# A nanobody interface with ribonuclease VapC

## The starting design and its pose

The starting design is a 117-residue nanobody: DVQLVESGGGVVQPGGSLRLSCVASGYPFSYLFFGWYRQAPGKEREKVAHITNRGSTDYADSAKGRFTISRDESKNTVYLQMNSLRPEDTAAYYCRAFRTHRAGLYWGQGTLVTVSS

Its target is ribonuclease VapC from Gammaproteobacteria: MASIDTNVLVRFLINDDPEQFDMARNVIDAARKSSGLFICTSVILELEWVLRSRYALSKQEFIQVIIQLLETRELLFESEAILERALSLYQESNIDFADCIHVAVAMTHDQTPMYTFDRKASRTNGFSLPDVQQE

Backbone model:
């Protein structure tokens, strides 16, 4: 069992460097004959930043990337449930992907609500504004 | 794989209109997301508009209310309708495709838009 980092994923997904694409593809193809390749949740978070900031992918384009990764049988995610939950929140809201991941983690551990000062985010499932007046 | 050919650029007066076209080939059109980008002299390339294969759109602040991205499935063509053009819209405009299956980015060669009196 092995894992891959953000840069290997970028080369496989974006296909902007033919030599490194072939190398990344070979690693993923080899994993098909073994126990797969592990992907950390933190790598997915970094991937979003790289794709949005360096490659100017739109929100919808990034969503398609994550769907593609989830459909790739050779890849084993640290938590597929967290990623799927975060993706669902991201598709249905205007909150950024990082916050979707954060609240998805909190939901998975029964540790909601997640307190936020963002009034728009507080209207999304799993978030709440801090209460200034307590009993 | 995906090939993109832009057209429709030219010289226009301030306040005028242009429609850019981008014809896509080499991959099924319904599996492509598109964007228009522009690059002014001495500046970085920037987003103008995006459109998904289902027609959902997203615009840069500088384009909202003046520019409209659209797609025509029967002609494999994406359009950028540019209205109320300003001198600062002068740039090379590029069509970009994003392939939804086996993700990849593809760029056209660009079409020049000049807004001058």
């Amino acid at each position: 069992m092995a894992s891959i980092d953000t840069n290997v994923l970028v080369r496989f997904l974006i296909n902007d460097d033919p030599e490194q694409f072939d190398m990344a593809r070979n690693v993923i193809d080899a994993a098909r004959k073994s126990s797969g390749l592990f992907i950390c949740t933190s790598v997915i978070l970094e991937l979003e930043w790289v794709l949005r900031s360096r490659y100017a992918l739109s929100k919808q384009e990034f969503i398609q990337v994550i769907i593609q990764l989830l459909e790739t049988r050779e890849l084993l995610f640290e938590s597929e449930a967290i990623l799927e939950r975060a993706l669902s929140l991201y598709q249905e809201s205007n909150i950024d992907f990082a916050d979707c991941i954060h609240v998805a983690v909190a939901m998975t551990h029964d540790q909601t609500p997640m307190y936020t000062f963002d009034r728009k985010a507080s209207r999304t499932n799993g978030f709440s504004l801090p209460d200034v007046q307590q009993e | 794989d995906v090939q993109l050919v832009e057209s429709g650029g030219g010289v226009v007066q301030p306040g005028g209109s242009l429609r850019l076209s981008c014809v896509a080939s080499g991959y099924p059109f319904s599996y492509l997301f598109f964007g228009w980008y522009r690059q002014a002299p001495g500046k970085e390339r920037e987003k103008v508009a995006h459109i998904t294969n289902r027609g959902s759109t997203d615009y840069a602040d500088s384009a909202k209310g003046r520019f409209t991205i659209s797609r025509d499935e029967s002609k494999n063509t994406v359009y950028l309708q540019m209205n109320s053009l300003r001198p600062e819209d002068t740039a090379a405009y590029y069509c970009r495709a994003f392939r939804t299956h086996r993700a990849g980015l593809y760029w056209g060669q660009g079409t020049l838009v000049t807004v001058s009196s």

All structures and binding outcomes here are computed predictions, not measurements. Numbering is sequential along each chain and follows no antibody scheme.

The nanobody sits across a target loop, Ala56 to Ser58, and the adjoining helices. In CDR3, Arg96 forms a salt bridge with target Glu61 and hydrogen bonds to the backbone of Tyr55 and Ala56. Binder Phe98 and Leu105 both rest on target Leu57, while the backbone of binder Ala103 bonds to target Gln68. Phe33 of CDR1 covers target Gln60, Glu61 and Gln64. His50 and Thr52 of CDR2 meet target Ser58 and Gln60, respectively, and framework Tyr37 bonds to the target backbone at Ala56.

## CDR2, CDR3 and the target helices

Step 1 puts glutamate in place of Asp58 and proline in place of Ala103, and the design ranks better. Asp58, in CDR2, has no stable partner, whereas the longer glutamate reaches a salt bridge with target Arg52. Proline trades the backbone hydrogen bond for packing against target Leu13, Val65 and Gln68, and binder Phe98 exchanges target Leu57 for Gln64. Either mutation could explain the gain. Both enter the incumbent, the best design so far, on which each step builds.

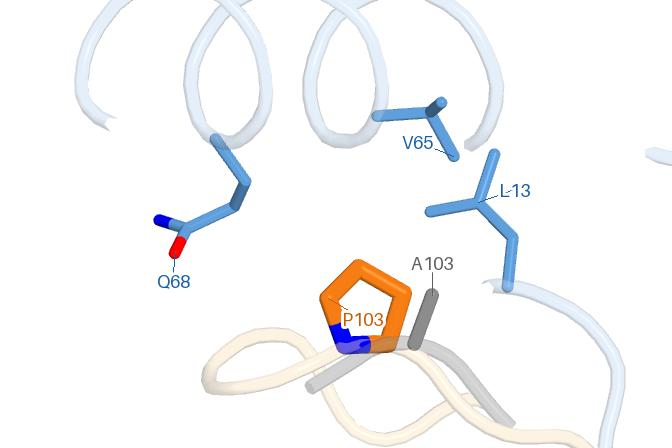
Proline in place of Ala103 near target Leu13, Val65 and Gln68, with the old side chain gray, the new one orange and target residues blue. These views use one predicted model apiece and draw its polar contacts as dashes; some don't hold up in repeat predictions, and the text doesn't count them.

Step 2, with serine in place of Thr52 and tryptophan in place of Phe98, ranks far worse. In the incumbent, Thr52 touches target Gln60, and Phe98 lies against target Glu61, Gln64 and Val65. Tryptophan may be too bulky there, and serine loses a methyl group. The variant has no reliable pose, so its contacts are unknown.

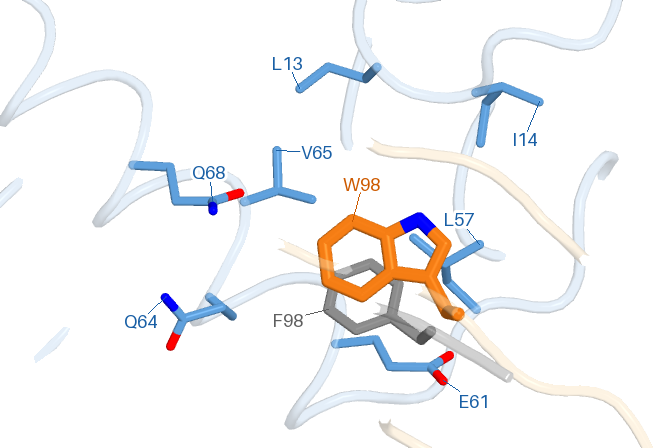
Tryptophan in place of Phe98, with target residues including Leu57, Glu61, Gln64 and Val65.

Leucine in place of Arg96 and alanine in place of Thr100, in step 3, are predicted to weaken binding greatly. No dependable complex emerges. Leucine cannot reproduce arginine's bonds to target Glu61 and the Tyr55 backbone, a plausible cause, although alanine also offers target Gln64 less surface than threonine does.

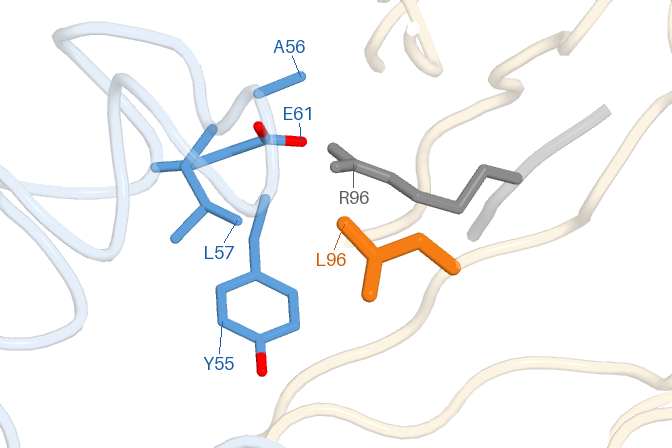
Leucine in place of Arg96, beside target Tyr55, Ala56, Leu57 and Glu61.

## The aromatic centre and its flanks

Step 4 introduces valine in place of Phe33 and tryptophan in place of Tyr106, giving a much poorer predicted binder. Its placement is uncertain, but valine probably cannot span target Gln60 and Glu61 as the ring does. Binder Tyr106 only grazes target Asn15, though added bulk there could also matter.

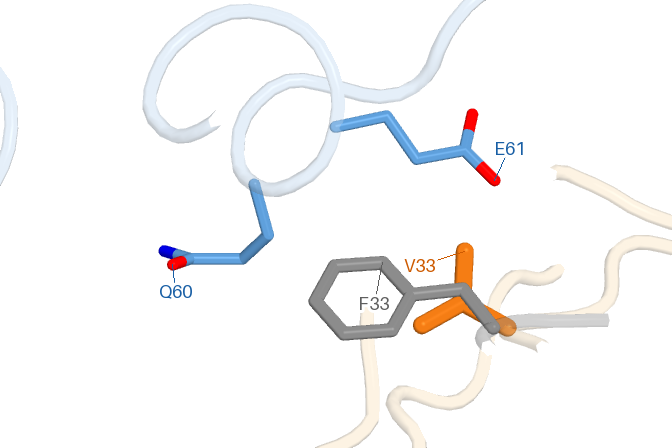
Valine in place of Phe33, with target Gln60 and Glu61.

Step 5 combines histidine in place of Phe33, isoleucine in place of His50, lysine in place of Arg96 and methionine in place of Phe98. The set is predicted to be severely damaging. The original residues contact the target from Tyr55 to Val65. Lysine keeps arginine's charge but not its hydrogen-bonding geometry, and methionine is nonpolar but not flat. Without a credible pose, the effects cannot be separated.

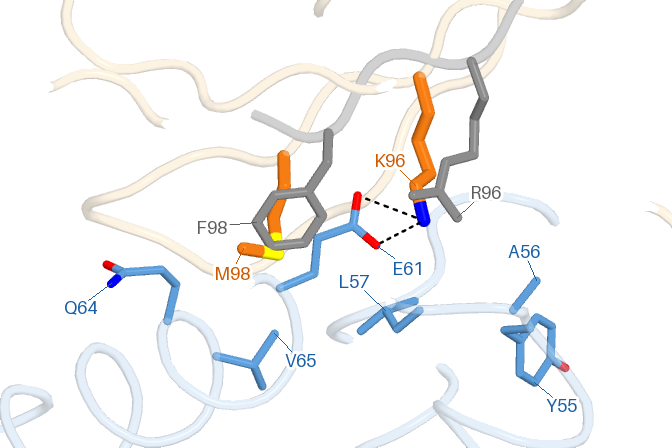
Methionine in place of Phe98 and lysine in place of Arg96, near target Tyr55, Leu57, Glu61 and Val65.

With aspartate in place of Leu105 and arginine in place of Tyr106, step 6 ranks far worse. Leu105 nestles against target Ile14 and Leu57, where burying a carboxylate is likely costly, and arginine adds a charge near target Asn15. The variant cannot be placed with confidence, and the step 1 design remains the incumbent.

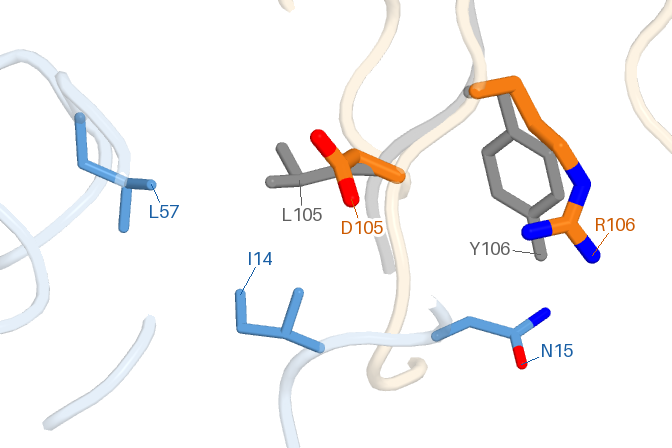
Aspartate in place of Leu105 and arginine in place of Tyr106, overlaid on the earlier pose with target Ile14, Asn15 and Leu57.

## The target loop and the CDR3 tip

Step 7 puts asparagine in place of His50 and arginine in place of Gly104, which is predicted to strengthen binding. The smaller, polar asparagine keeps histidine's contact with target Ser58. Glycine only brushes target Leu13, while arginine extends that light contact to Ile14 and Asn15. The backbone of binder Arg102 also gains a hydrogen bond to target Gln68. These small shifts do not clearly explain the gain, but both mutations are carried forward.

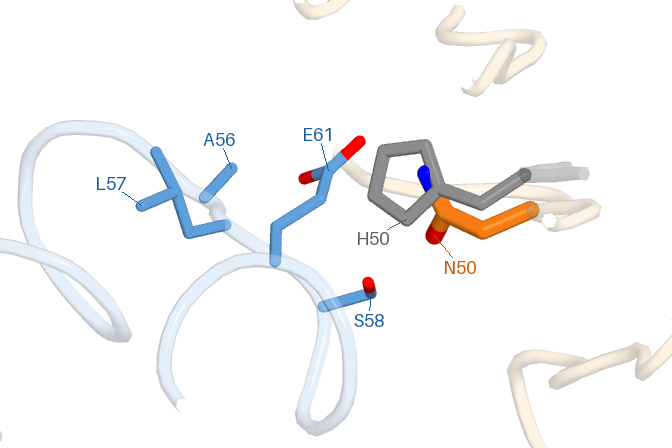
Asparagine in place of His50, beside target Ala56, Leu57, Ser58 and Glu61.

Step 8 has asparagine in place of both Arg96 and Phe98, and glutamine in place of both Arg102 and Pro103. It is predicted to be strongly deleterious, and no trustworthy pose results. The likely costs are the salt bridge to target Glu61 and nonpolar packing around target Leu57 and Val65.

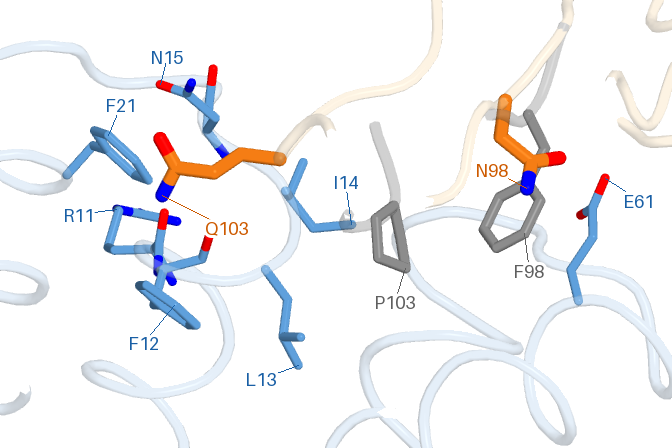
Glutamine in place of Pro103 and asparagine in place of Phe98, overlaid on the earlier pose near target Leu13, Ile14, Asn15 and Glu61.

Step 9 has isoleucine in place of Thr100, asparagine in place of His101, glycine in place of Arg102 and glutamine in place of Pro103. It is predicted to be beneficial and becomes the incumbent. Binder position 100 stays marginal, 101 loses a faint contact with target Gln68, and 102 swaps its bond to Gln68 for light contact with target Leu13 to Asn15. Gln103 lies against target Asn15, where proline meets Val65 and Gln68.

The unchanged binder Arg104 now packs against target Ile14, pairs with it backbone to backbone, and bonds to the Leu13 backbone. Glycine's flexibility may permit this rearrangement, though no variant isolates it. Because Gln103 also occurs in step 8, it alone is unlikely to explain that loss.

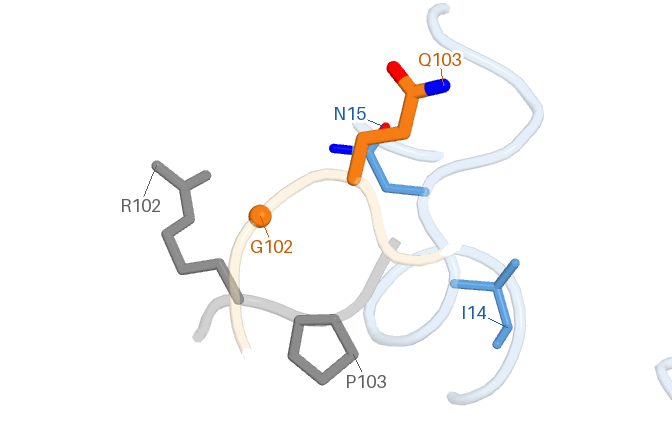
Glutamine in place of Pro103 and glycine in place of Arg102 near target Ile14 and Asn15, with the old binder overlaid on the new pose.

## CDR1 and CDR3 around target Leu57 and Glu61

Tyrosine in place of Phe33 and arginine in place of Leu105 make step 10 a far poorer predicted binder. Its geometry is unresolved, but a charge probably suits leucine's site among target Ile14, Tyr55 and Leu57 poorly. The tyrosine hydroxyl may also crowd target Gln60, Glu61 or Gln64.

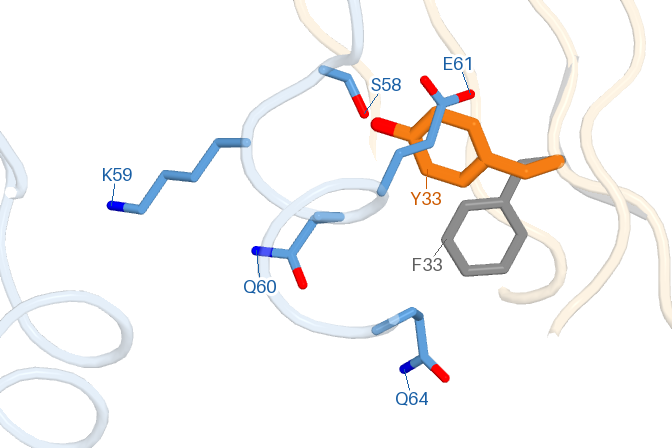
Tyrosine in place of Phe33, overlaid on the earlier pose near target Gln60, Glu61 and Gln64.

Step 11 carries tyrosine in place of Phe33, methionine in place of Arg96, serine in place of Gly102 and isoleucine in place of Arg104. It ranks far worse and lacks a convincing pose. Nonpolar side chains cannot replace Arg96's salt bridge or the arginines' side-chain hydrogen bonds, and Arg104's links to target Leu13, Ile14 and Gln68 may all suffer.

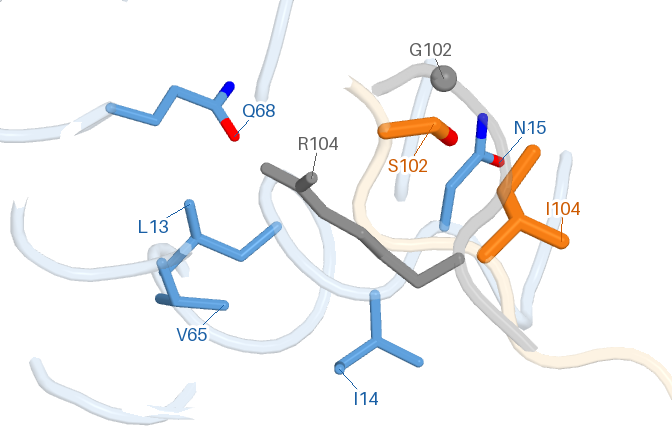
Isoleucine in place of Arg104 and serine in place of Gly102, overlaid on the earlier pose near target Leu13, Ile14, Asn15 and Gln68.

In step 12, tyrosine in place of Phe33, aspartate in place of Glu58, lysine in place of Phe98 and phenylalanine in place of Leu105 are predicted to be highly damaging. The new contacts are undetermined. Aspartate may fall short of target Arg52, as in the starting design, and lysine would bring charge against target Leu57 and Val65.

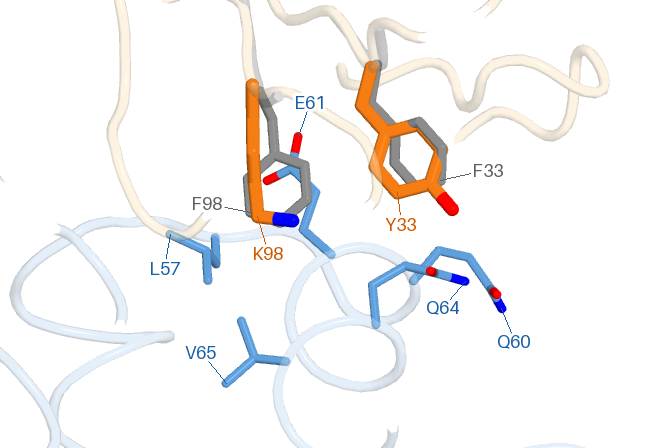
Lysine in place of Phe98 and tyrosine in place of Phe33, overlaid on the earlier pose near target Leu57, Gln60, Glu61 and Val65.

Step 13, with tyrosine in place of Phe98 and aspartate in place of Ile100, is predicted to weaken binding sharply. No pose is well supported. Ile100 only skims target Gln64 and Gln68, which suggests that Phe98's site has little room for a hydroxyl, though the new negative charge could also be responsible.

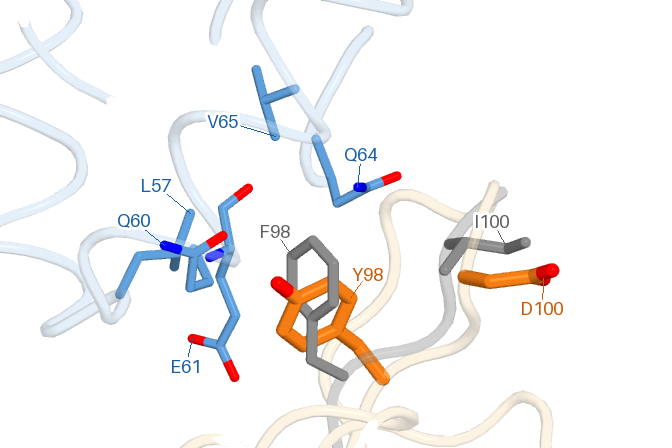
Tyrosine in place of Phe98 and aspartate in place of Ile100, overlaid on the earlier pose near target Leu57, Glu61, Gln64 and Val65.

Step 14 puts tyrosine in place of both Phe33 and Phe98, valine in place of Arg104 and phenylalanine in place of Leu105. It ranks much worse, with an uncertain placement. Larger side chains may overfill the sites around target Leu57 and Glu61, and valine lacks arginine's polar reach.

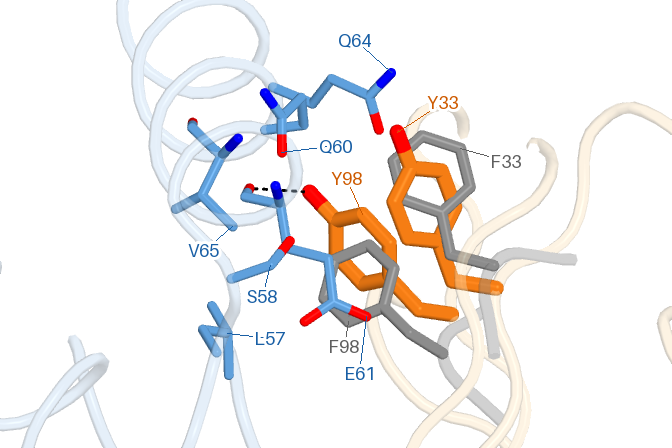
Tyrosine in place of both Phe98 and Phe33, near target Leu57, Gln60, Glu61, Gln64 and Val65.

## CDR2 and its neighbouring loops

Step 15 uses leucine in place of Glu58 and asparagine in place of Gly102, a pair predicted to be very deleterious. Leucine cannot form the salt bridge with target Arg52, and asparagine may restrict CDR3 near target Leu13 to Asn15. No reliable structure distinguishes these explanations.

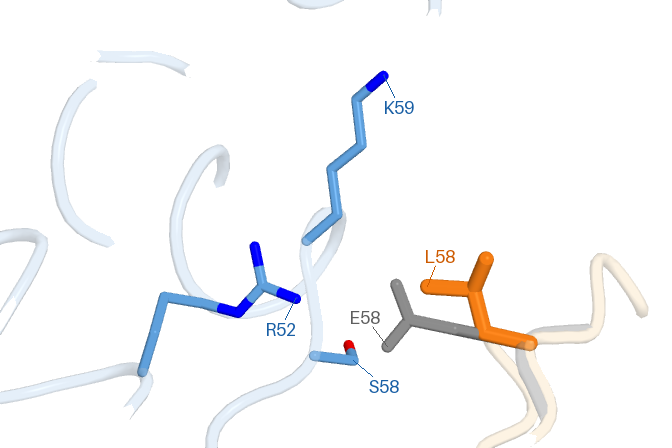
Leucine in place of Glu58, overlaid on the earlier pose with target Arg52, Ser58 and Lys59.

Step 16 brings arginine in place of Phe33, isoleucine in place of Thr52, leucine in place of Phe98 and tyrosine in place of Arg104. It is a far poorer predicted binder and has no settled pose. Both rings on the target helix are gone, and contacts with target Gln60, Leu13 and Gln68 are probably disturbed too.

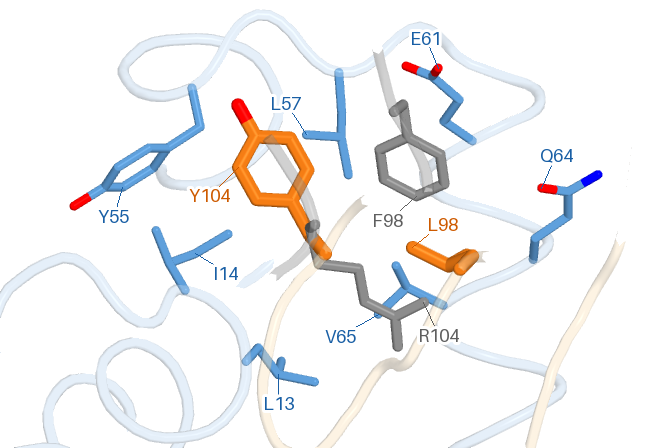
Tyrosine in place of Arg104 and leucine in place of Phe98, near target Leu13, Ile14, Leu57 and Val65.

With valine in place of Phe33 and serine in place of Thr52, step 17 ranks far worse. Both original residues lean on target Gln60, so shrinking them may leave a gap, although the complex is too uncertain to show one.

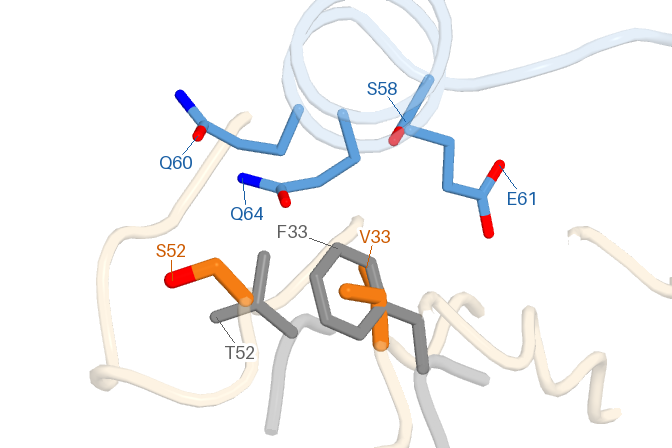
Valine in place of Phe33 and serine in place of Thr52, with target Ser58, Gln60, Glu61 and Gln64.

## The whole interface

The best design is the step 9 incumbent, carrying Asn50, Glu58, Ile100, Asn101, Gly102, Gln103 and Arg104. It ranks far better than the start, and its interface is predicted with moderate confidence.

Its sequence is: DVQLVESGGGVVQPGGSLRLSCVASGYPFSYLFFGWYRQAPGKEREKVANITNRGSTEYADSAKGRFTISRDESKNTVYLQMNSLRPEDTAAYYCRAFRINGQRLYWGQGTLVTVSS

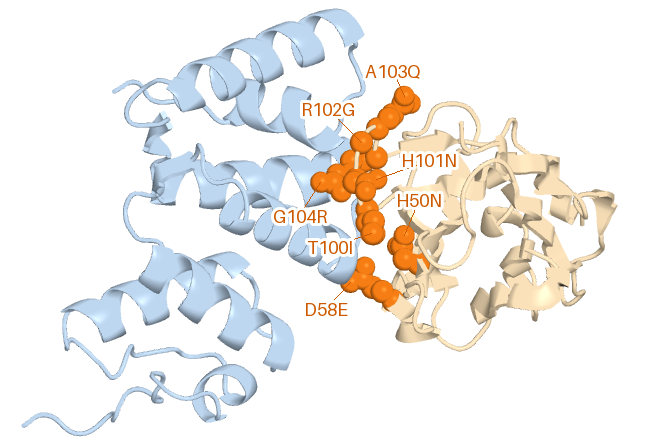
The final complex, with the target pale blue, the binder pale orange and side chains that differ from the start as orange spheres.

The predictions favor phenylalanine at binder positions 33 and 98 against the target helix, arginine at 96 to engage target Glu61 and the nearby backbone, and leucine at 105 on target Ile14, Tyr55 and Leu57. Every variant altering these positions ranks far worse, although none is mutated alone.

Around this core, they favor glutamate at 58 to reach target Arg52, compact polar residues at 50 and 52, and a CDR3 tip that lets Arg104 bond to the target backbone at Leu13 and Ile14. Two framework features remain untested: Tyr37's hydrogen bond, and Lys47's like charge close to target Arg52. Positions 100 to 103 show the most room for change. The predictions argue against resizing either phenylalanine or adding a hydroxyl to it, placing charge at 98 or 105, and removing either salt bridge.